The target was a Cupin 2 conserved barrel domain protein from Halobacteria.

Target sequence: MPDVTSLETLEEAPHAEVFEERTPRTVRLQLDADDRVPKHRHPESNVVIHLIDGAVDLTLGEEVFGLEPGDVVRFDGDQDVSPYAVEDSTALVVFAPKTDA

Starting antibody Fv, with heavy (HC) and light (LC) chains each numbered sequentially: VH: EVQLVQSGAEVKKPGASVKVSCKASGYTSTRLLMHWVRQAPGQGLEWIGGIIPEFGTTKYRQKFQGRVTMTADTSTSTVYMELSSLRSEDTAVYYCARLYNDYRERIFIYGLLVWGQGTLVTVSS VL: DVQVTQSPSSLSASVGDRVTITCRSSQSSESEGVYIEISWYLHKPGKAPQLLIYEESKRASGVPDRFSGSGSGTDFTLTISSLQPEDFATYYCMQDFNGLRTFGQGTKVEIK

Folding the sequences together gives this model.
């Protein structure tokens, strides 16, 4: 049986776990305008962010990338990652475990 | 290069209002919060709040909620802070300040790098 | 109701001394959904504050390498490795806690 979650029913912020199962880990990111997630790393994962609503300036390493609704970005989690909300924003974040090389 | 130029010193009576302007020049983003910070004589720095000019979104320290209003005019690259019901304790130098970004260089400095020159507001009877 | 406490409130030191200033948050950045960022500022009378360190440890452009920042969780430090005459000033940390900004009380550094 698949797990199905409606993002609108989640209550936690800024981070809400979308599924109880964490393989893969899926998080709804909800930021008020001017909120920032401070720099952090996800060294074991590639990260996918889908901006659903709002506007986010995403810092990756030393560079900033603007996201608009509908944008999907994929990046290596082993770097400084910091989203900043230009306006109230909702995003879906998926942590894709890296494969052994 | 970003510069912030503030309006000149003000002398006000208790109960009045003051409106301080802060004009940005050079390359700057309207999508970042313009902060307001003050320092009363003999005191430390105090964060008041800020405004994101592009959307008019404001954040105020609770202490100032109800007495402060921040507005922006993006066509002139100017933000304003108005403080009402002035008291002698509001005598201070008021600064605007902001983060620095440059999307052409892909630089974001998450600290208050750019400051205005300050505006002295004196509240005296 | 987040507080940030800076210590010491003042200190005296000689040129060449190593100086350490501490900033402590009443909140921890180790919990999900709780984010604390620290920046450090130098302030001299009659001048606007100057950013020294952002994101706990990153030196702002043009800031001499004798200035460094460190720390995580609740405890953060600014270190001046070899104090110079121009370093006489008041130093402030600023905490950004989920968009709420709070300055420490300040540390006045006096050179003997």
């Amino acid at each position: 049986m698949p797990d199905v979650t409606s993002l609108e029913t989640l209550e936690e912020a800024p981070h809400a776990e979308v599924f109880e199962e964490r393989t893969p880990r899926t998080v709804r990111l909800q930021l008020d305008a001017d909120d920032r997630v401070p720099k952090h790393r996800h060294p074991e994962s590639n990260v996918v962010i889908h901006l659903i609503d709002g506007a986010v300036d995403l810092t990756l390493g030393e560079e900033v990338f603007g996201l608009e609704p509908g944008d999907v970005v994929r990046f290596d989690g082993d770097q400084d990652v910091s989203p900043y909300a230009v306006e109230d924003s909702t995003a879906l974040v998926v942590f894709a475990p890296k494969t052994d090389a | 290069e970003v510069q912030l130029v503030q309006s000149g010193a003000e002398v006000k009576k208790p109960g009045a209002s003051v409106k301080v302007s802060c004009k940005a020049s050079g390359y700057t983003s309207t999508r970042l919060l313009m902060h307001w910070v003050r320092q009363a004589p003999g005191q430390g720095l105090e964060w008041i709040g800020g405004i994101i000019p592009e959307f008019g979104t404001t954040k105020y320290r609770q202490k100032f909620q109800g007495r402060v209003t921040m507005t922006a005019d993006t066509s002139t690259s100017t933000v304003y802070m108005e403080l009402s019901s002035l008291r002698s304790e509001d005598t201070a130098v008021y600064y605007c300040a902001r983060l620095y970004n440059d999307y052409r260089e892909r630089i974001f400095i998450y600290g208050l790098l750019v400051w205005g020159q300050g505006t002295l507001v004196t509240v005296s009877s | 109701d987040v507080q940030v406490t800076q210590s010491p409130s003042s200190l005296s030191a000689s040129v060449g001394d190593r100086v350490t200033i501490t900033c402590r948050s009443s909140q921890s950045s180790e919990s999900e959904g709780v984010y604390i960022e620290i920046s450090w500022y130098l302030h001299k009378p009659g001048k606007a504050p100057q950013l020294l360190i952002y994101e706990e440890s990153k030196r702002a452009s043009g800031v001499p390498d004798r200035f460094s920042g460190s720390g995580s969780g609740t405890d953060f430090t600014l270190t001046i490795s070899s104090l110079q005459p121009e370093d006489f000033a008041t130093y402030y940390c600023m905490q950004d806690f989920n968009g709420l900004r709070t300055f420490g009380q300040g540390t006045k550094v006096e050179i003997k």

Every structure and binding change you'll see came from a prediction model's assessment of the interface, and none was measured.

## Mutant 1: LC 33

We began with LC glycine 33 to asparagine. The glycine only grazed the target's Pro14 and His15.

The mutant came out ahead in the prediction and became the current lead. Asn33 lay against target Ala13, Pro14 and His15, and hydrogen-bonded to Glu12 and to His15, including its backbone. These bonds probably outweighed the one lost between HC Lys59 and the backbone of target Ala33.

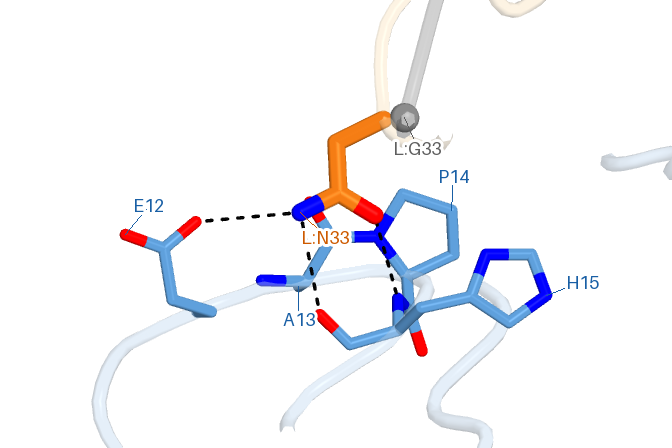
LC glycine 33 (gray) to asparagine (orange), with target Glu12, Ala13, Pro14 and His15 in blue. Only one of the repeated predictions is pictured each time, with dashes for its possible hydrogen bonds; the text goes by what most predictions agree on, which may be fewer bonds.

## Mutant 2: HC 52

Next came HC isoleucine 52 to tyrosine. The isoleucine rested against target Ala33 and Asp34.

The calculation strongly disfavored this mutation. It produced no reliable pose, so I could only suspect that the ring needed more room than the site offered.

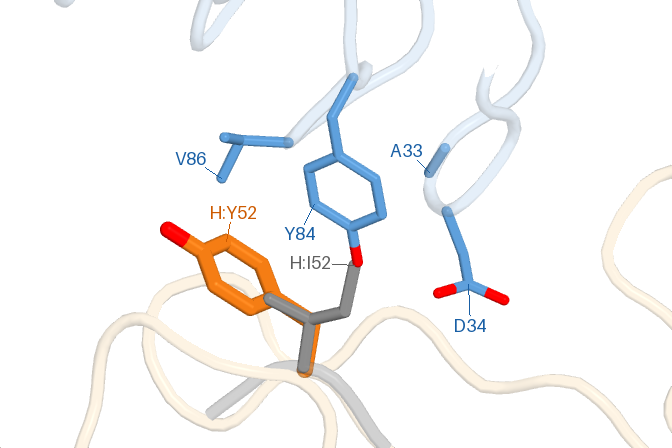
HC isoleucine 52 to tyrosine, overlaid on the earlier pose near target Ala33 and Asp34.

## Mutant 3: HC 33

Nearby, the mutation was HC leucine 33 to tyrosine. This leucine touched target Asp34.

The mutant came out far behind, and the model could not place it with confidence. Again, excess bulk was a plausible cause.

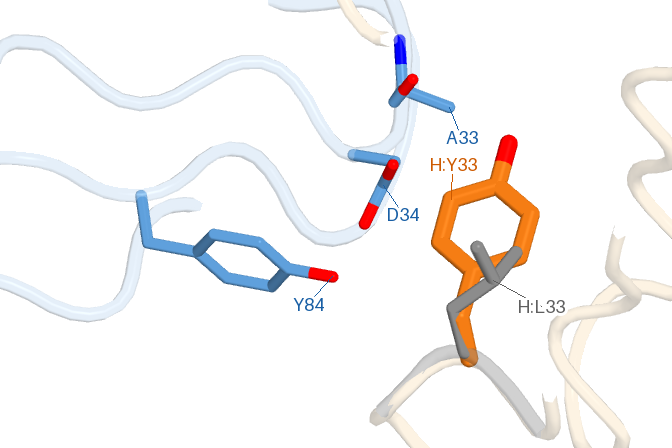
HC leucine 33 to tyrosine, overlaid on the earlier pose near target Ala33, Asp34 and Tyr84.

## Mutant 4: LC 33

What about LC asparagine 33 to tyrosine? Remember that the asparagine hydrogen-bonded to target Glu12 and His15.

This was computed to be unfavorable. Tyr33 leaned on target His15 and hydrogen-bonded to Arg25, but the asparagine's bonds vanished, and LC Tyr35 lost its contact with Pro14 and its bond to His15. The small amide apparently fitted this stretch better.

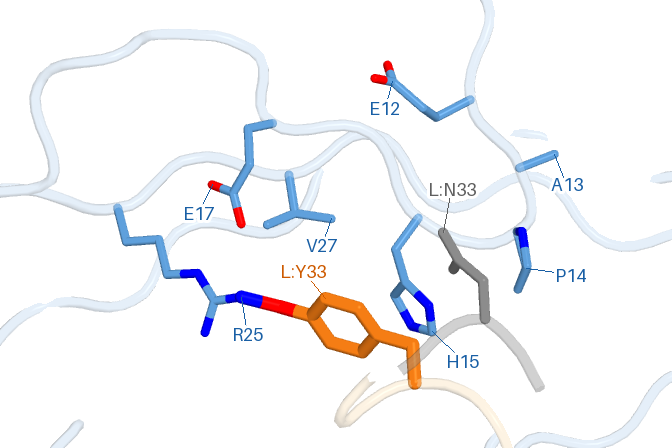
LC asparagine 33 to tyrosine, with target Glu12, Pro14, His15 and Arg25.

## Mutant 5: LC 101

Then we had LC arginine 101 to histidine, in CDR-L3. The arginine formed a salt bridge with target Asp34.

The prediction put this mutant far behind, with no trustworthy pose. Histidine, shorter and mostly neutral, probably could not maintain that bridge.

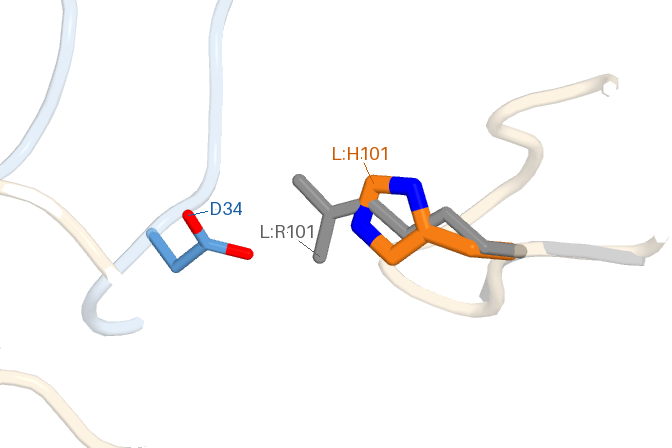
LC arginine 101 to histidine, overlaid on the earlier pose beside target Asp34.

## Mutant 6: LC 58

In CDR-L2 came LC lysine 58 to isoleucine. The lysine, which had paired with target Glu62 in the starting design, sat near another positive charge, target Lys39.

The mutation was computed to be about neutral, and the current lead kept its lysine. Ile58 only brushed Lys39. Perhaps relieving the repulsion was worth about as much as the charge given up.

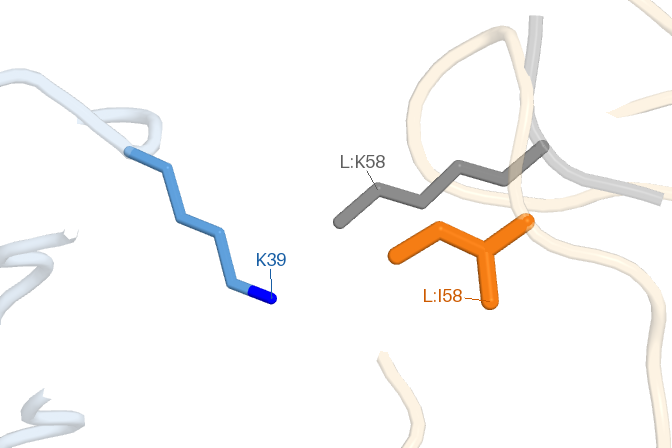
LC lysine 58 to isoleucine, beside target Lys39.

## Mutant 7: LC 35

LC tyrosine 35 to phenylalanine removed just a hydroxyl. The tyrosine lay on target Pro14, Val37 and Pro38 and hydrogen-bonded to His15.

The calculation favored the mutant, making it the current lead. Phe35 gave up the hydrogen bond but kept the packing. I took that to mean the ring mattered most, and that the hydroxyl may have been costly to bury against this nonpolar patch.

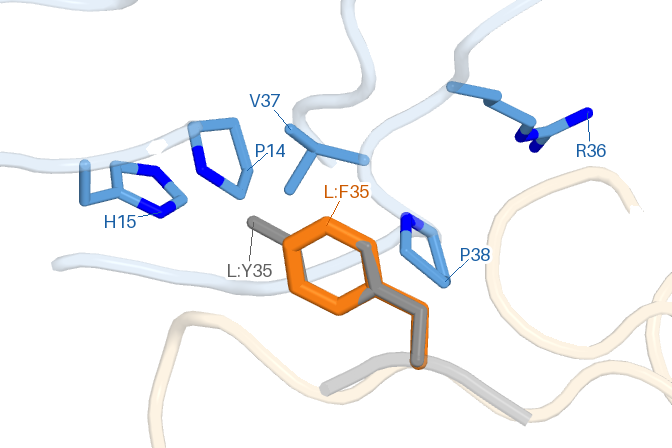
LC tyrosine 35 to phenylalanine, with target Pro14, His15, Val37 and Pro38.

## Mutant 8: HC 31

Over in CDR-H1, we had HC arginine 31 to methionine. The arginine touched target Val86 and formed salt bridges with Glu68 and Glu87.

This one came out behind. Met31 still touched Val86, but the bridges were gone, and HC Arg106 lost its hold on target Glu63, Val64 and Phe65. Either loss could have contributed.

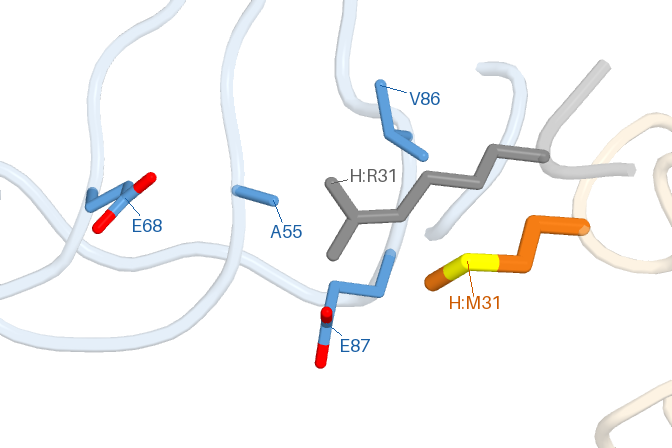
HC arginine 31 to methionine, with target Glu68, Val86 and Glu87.

## Mutant 9: HC 31

HC arginine 31 to leucine started from those same contacts with target Glu68, Val86 and Glu87.

It was disfavored too. Leu31 kept only Val86, while HC Arg106 slipped off target Glu63 and LC Glu37 stopped packing against target Arg36. Together, the two mutants suggested that nonpolar contact could not replace a positive charge beside these glutamates.

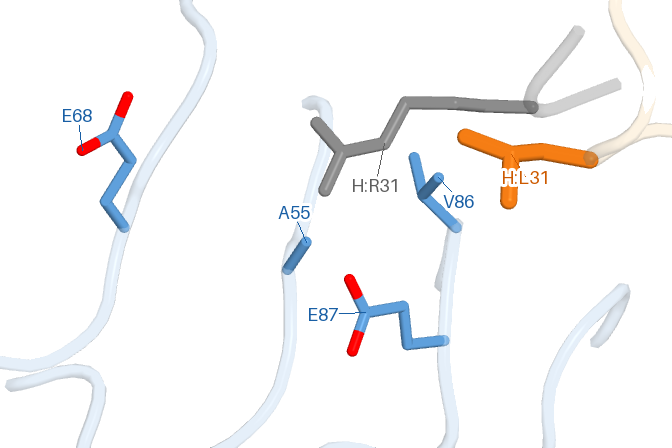
HC arginine 31 to leucine, with target Glu68, Val86 and Glu87.

## Mutant 10: LC 35

Back in CDR-L1 came LC phenylalanine 35 to glutamate. The ring covered target Pro14, Val37 and Pro38.

The mutation was computed to be strongly unfavorable, and no dependable pose emerged. A carboxylate, which prefers water, was probably a poor match for prolines and valine.

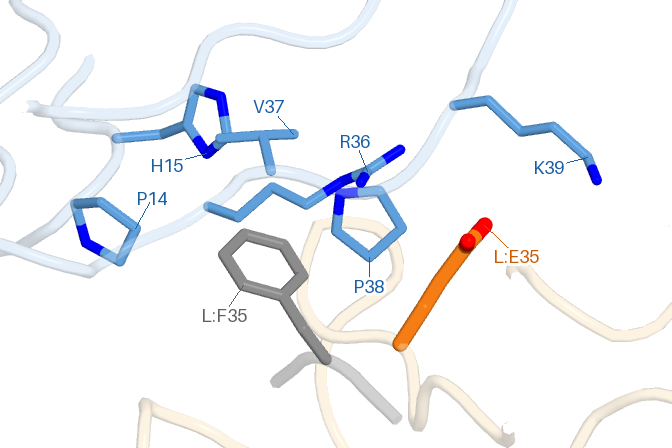
LC phenylalanine 35 to glutamate, overlaid on the earlier pose near target Pro14, Val37 and Pro38.

## Mutant 11: LC 35

And LC phenylalanine 35 to valine? Here a small nonpolar side chain replaced the ring on that same patch.

It also came out far behind, with its placement uncertain. Being hydrophobic was apparently insufficient, and the site seemed to need the ring's reach and breadth.

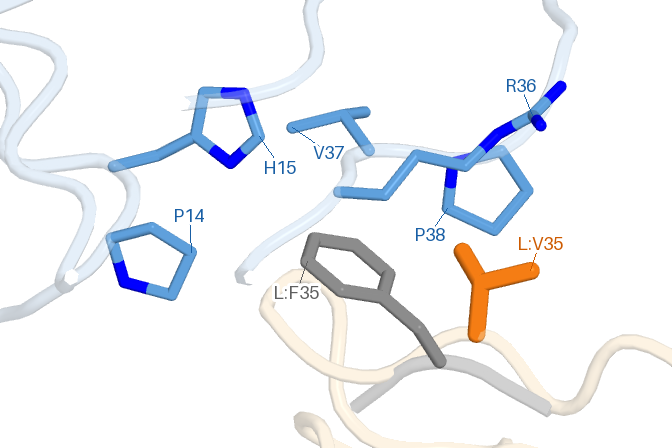
LC phenylalanine 35 to valine, overlaid on the earlier pose near target Pro14, Val37 and Pro38.

## Mutant 12: HC 52

The next mutation was HC isoleucine 52 to arginine. In the current lead, the isoleucine touched target Ala33.

The calculation strongly disfavored it and gave no convincing pose. With tyrosine faring similarly, the likeliest reading was that this position needed something compact, despite the acidic target residues nearby.

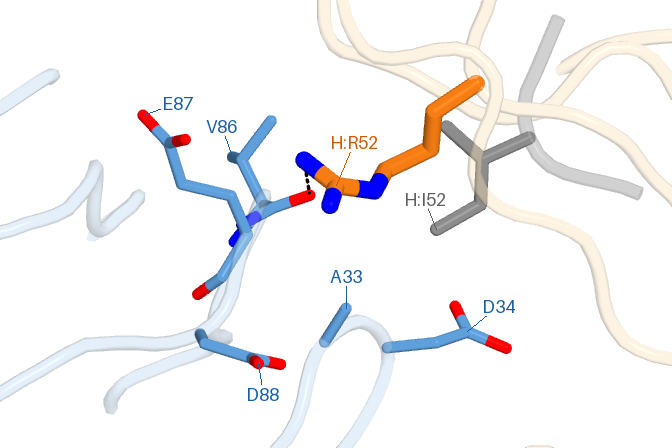
HC isoleucine 52 to arginine, with target Ala33, Asp34, Glu87 and Asp88.

## Mutant 13: HC 55

Also in CDR-H2 was HC phenylalanine 55 to serine. This ring rested on target Val86 and Glu87.

The mutant came out ahead in the prediction and took over as the current lead. Yet Ser55 made no consistent contact with the target, so the contacts did not explain the gain. Possibly the ring had been an awkward neighbor for Glu87.

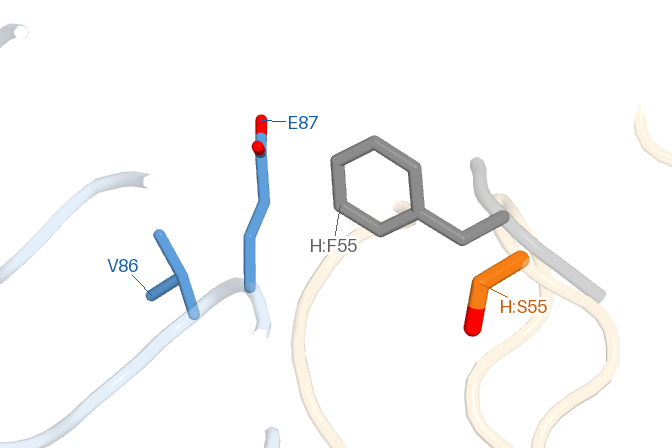
HC phenylalanine 55 to serine, with target Val86 and Glu87.

## Mutant 14: LC 37

Then came LC glutamate 37 to phenylalanine. The glutamate lay against target Arg36 and Pro38, forming a salt bridge with the arginine.

This was computed to be highly unfavorable. Phe37 touched both residues, and LC Phe35 even gained contact with Arg36. That pointed to the missing salt bridge as the likely cost.

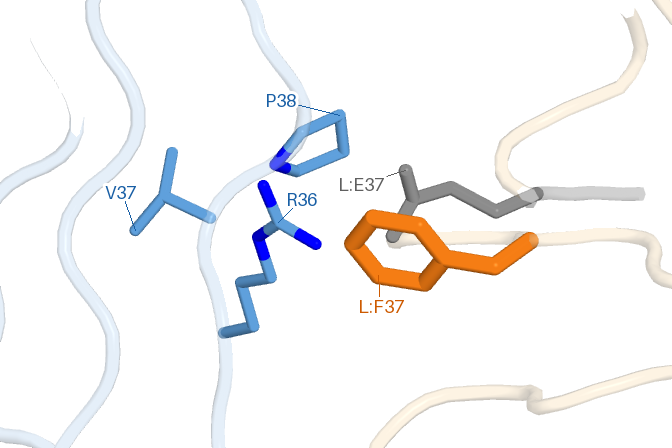
LC glutamate 37 to phenylalanine, with target Arg36, Val37 and Pro38.

## Mutant 15: HC 110

In CDR-H3 we had HC tyrosine 110 to glutamate. The tyrosine sat against target Arg36 and Tyr84.

The prediction left this mutant far behind, without a reliable pose. You might have expected glutamate to pair with Arg36, but LC Glu37 and Glu55 already did. Another acid may have crowded those charges while sacrificing the ring's packing.

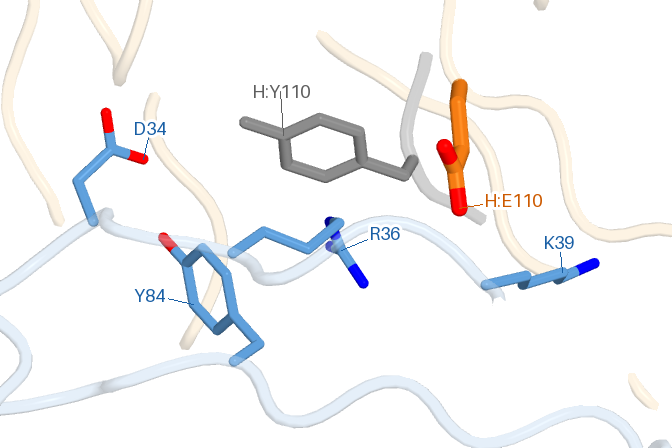
HC tyrosine 110 to glutamate, with target Asp34, Arg36, Lys39 and Tyr84.

## Mutant 16: HC 33

HC leucine 33 to lysine put a positive charge where the leucine had touched target Asp34.

It was strongly disfavored by the calculation. Lys33 touched Asp34 without forming a salt bridge, while HC Lys59 lost its own bridge to that residue and HC Arg106 came off target Glu63. The added charge seemingly disturbed an existing pair.

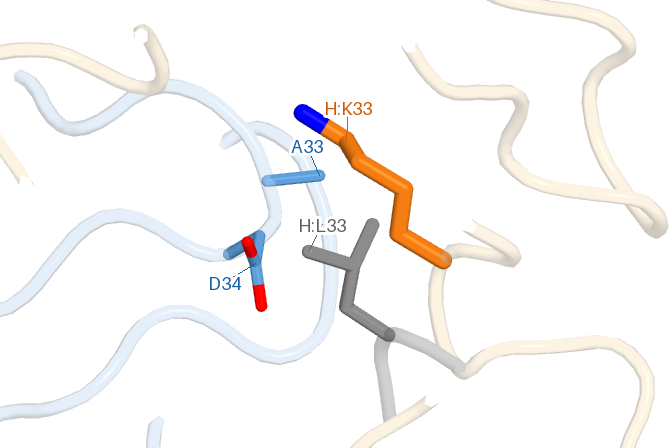
HC leucine 33 to lysine, with target Ala33 and Asp34.

## Mutant 17: LC 33

LC asparagine 33 to aspartate kept the shape and changed the charge. By now, the asparagine hydrogen-bonded to the backbone of target Ala13 and His15, and to the His15 side chain.

The mutant came out behind. Asp33 kept Pro14 and the side-chain bond but lost the backbone bonds, and LC Glu32 lost its backbone bond to His15. The site probably needed the amide's hydrogen-bond donor, which aspartate lacks.

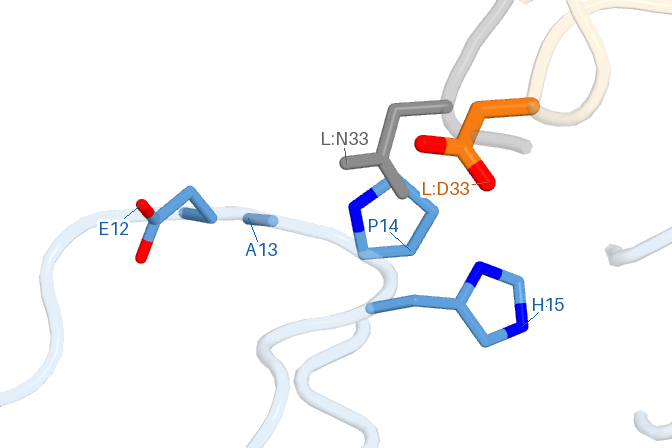
LC asparagine 33 to aspartate, with target Glu12, Ala13, Pro14 and His15.

## What the predictions favored

The best design was mutant 13, which combined LC glycine 33 to asparagine, LC tyrosine 35 to phenylalanine and HC phenylalanine 55 to serine. It came out far ahead of the start, with moderate confidence in its predicted interface.

Final sequence: VH: EVQLVQSGAEVKKPGASVKVSCKASGYTSTRLLMHWVRQAPGQGLEWIGGIIPESGTTKYRQKFQGRVTMTADTSTSTVYMELSSLRSEDTAVYYCARLYNDYRERIFIYGLLVWGQGTLVTVSS VL: DVQVTQSPSSLSASVGDRVTITCRSSQSSESENVFIEISWYLHKPGKAPQLLIYEESKRASGVPDRFSGSGSGTDFTLTISSLQPEDFATYYCMQDFNGLRTFGQGTKVEIK

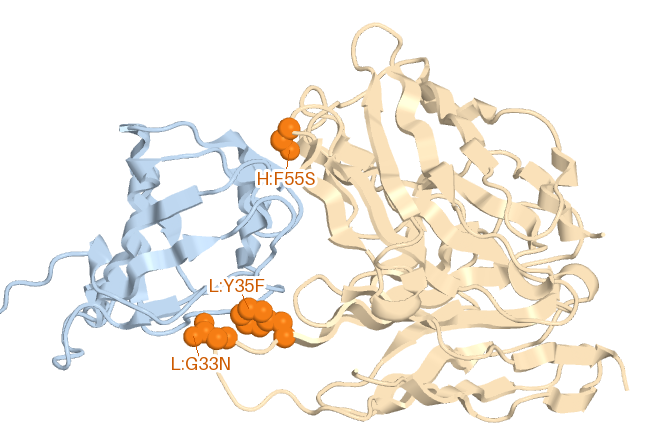
The final complex, with the target pale blue, the binder pale orange and the mutated side chains as orange spheres.

So what did this target want? Along its Ala13 to His15 stretch, the predictions favored a small amide at LC 33. Over its Pro14, Val37 and Pro38, they favored a plain aromatic ring at LC 35, and against its Arg36 and Tyr84, the tyrosine ring at HC 110.

They also favored keeping the charge pairs: LC Glu37 with target Arg36, and LC Arg101 and probably HC Lys59 with target Asp34. Arginine was preferred at HC 31, although its salt bridges were absent from the final model. Beside target Ala33 and Asp34, the preference was for compact aliphatic residues at HC 33 and 52. HC 55 did better as a small polar residue, and LC 58 tolerated isoleucine.

The things to avoid, by these predictions, were bulk or charge at HC 33, HC 52 and LC 33, losing the rings at LC 35 and HC 110, and trading the bridge to target Arg36 for nonpolar contact.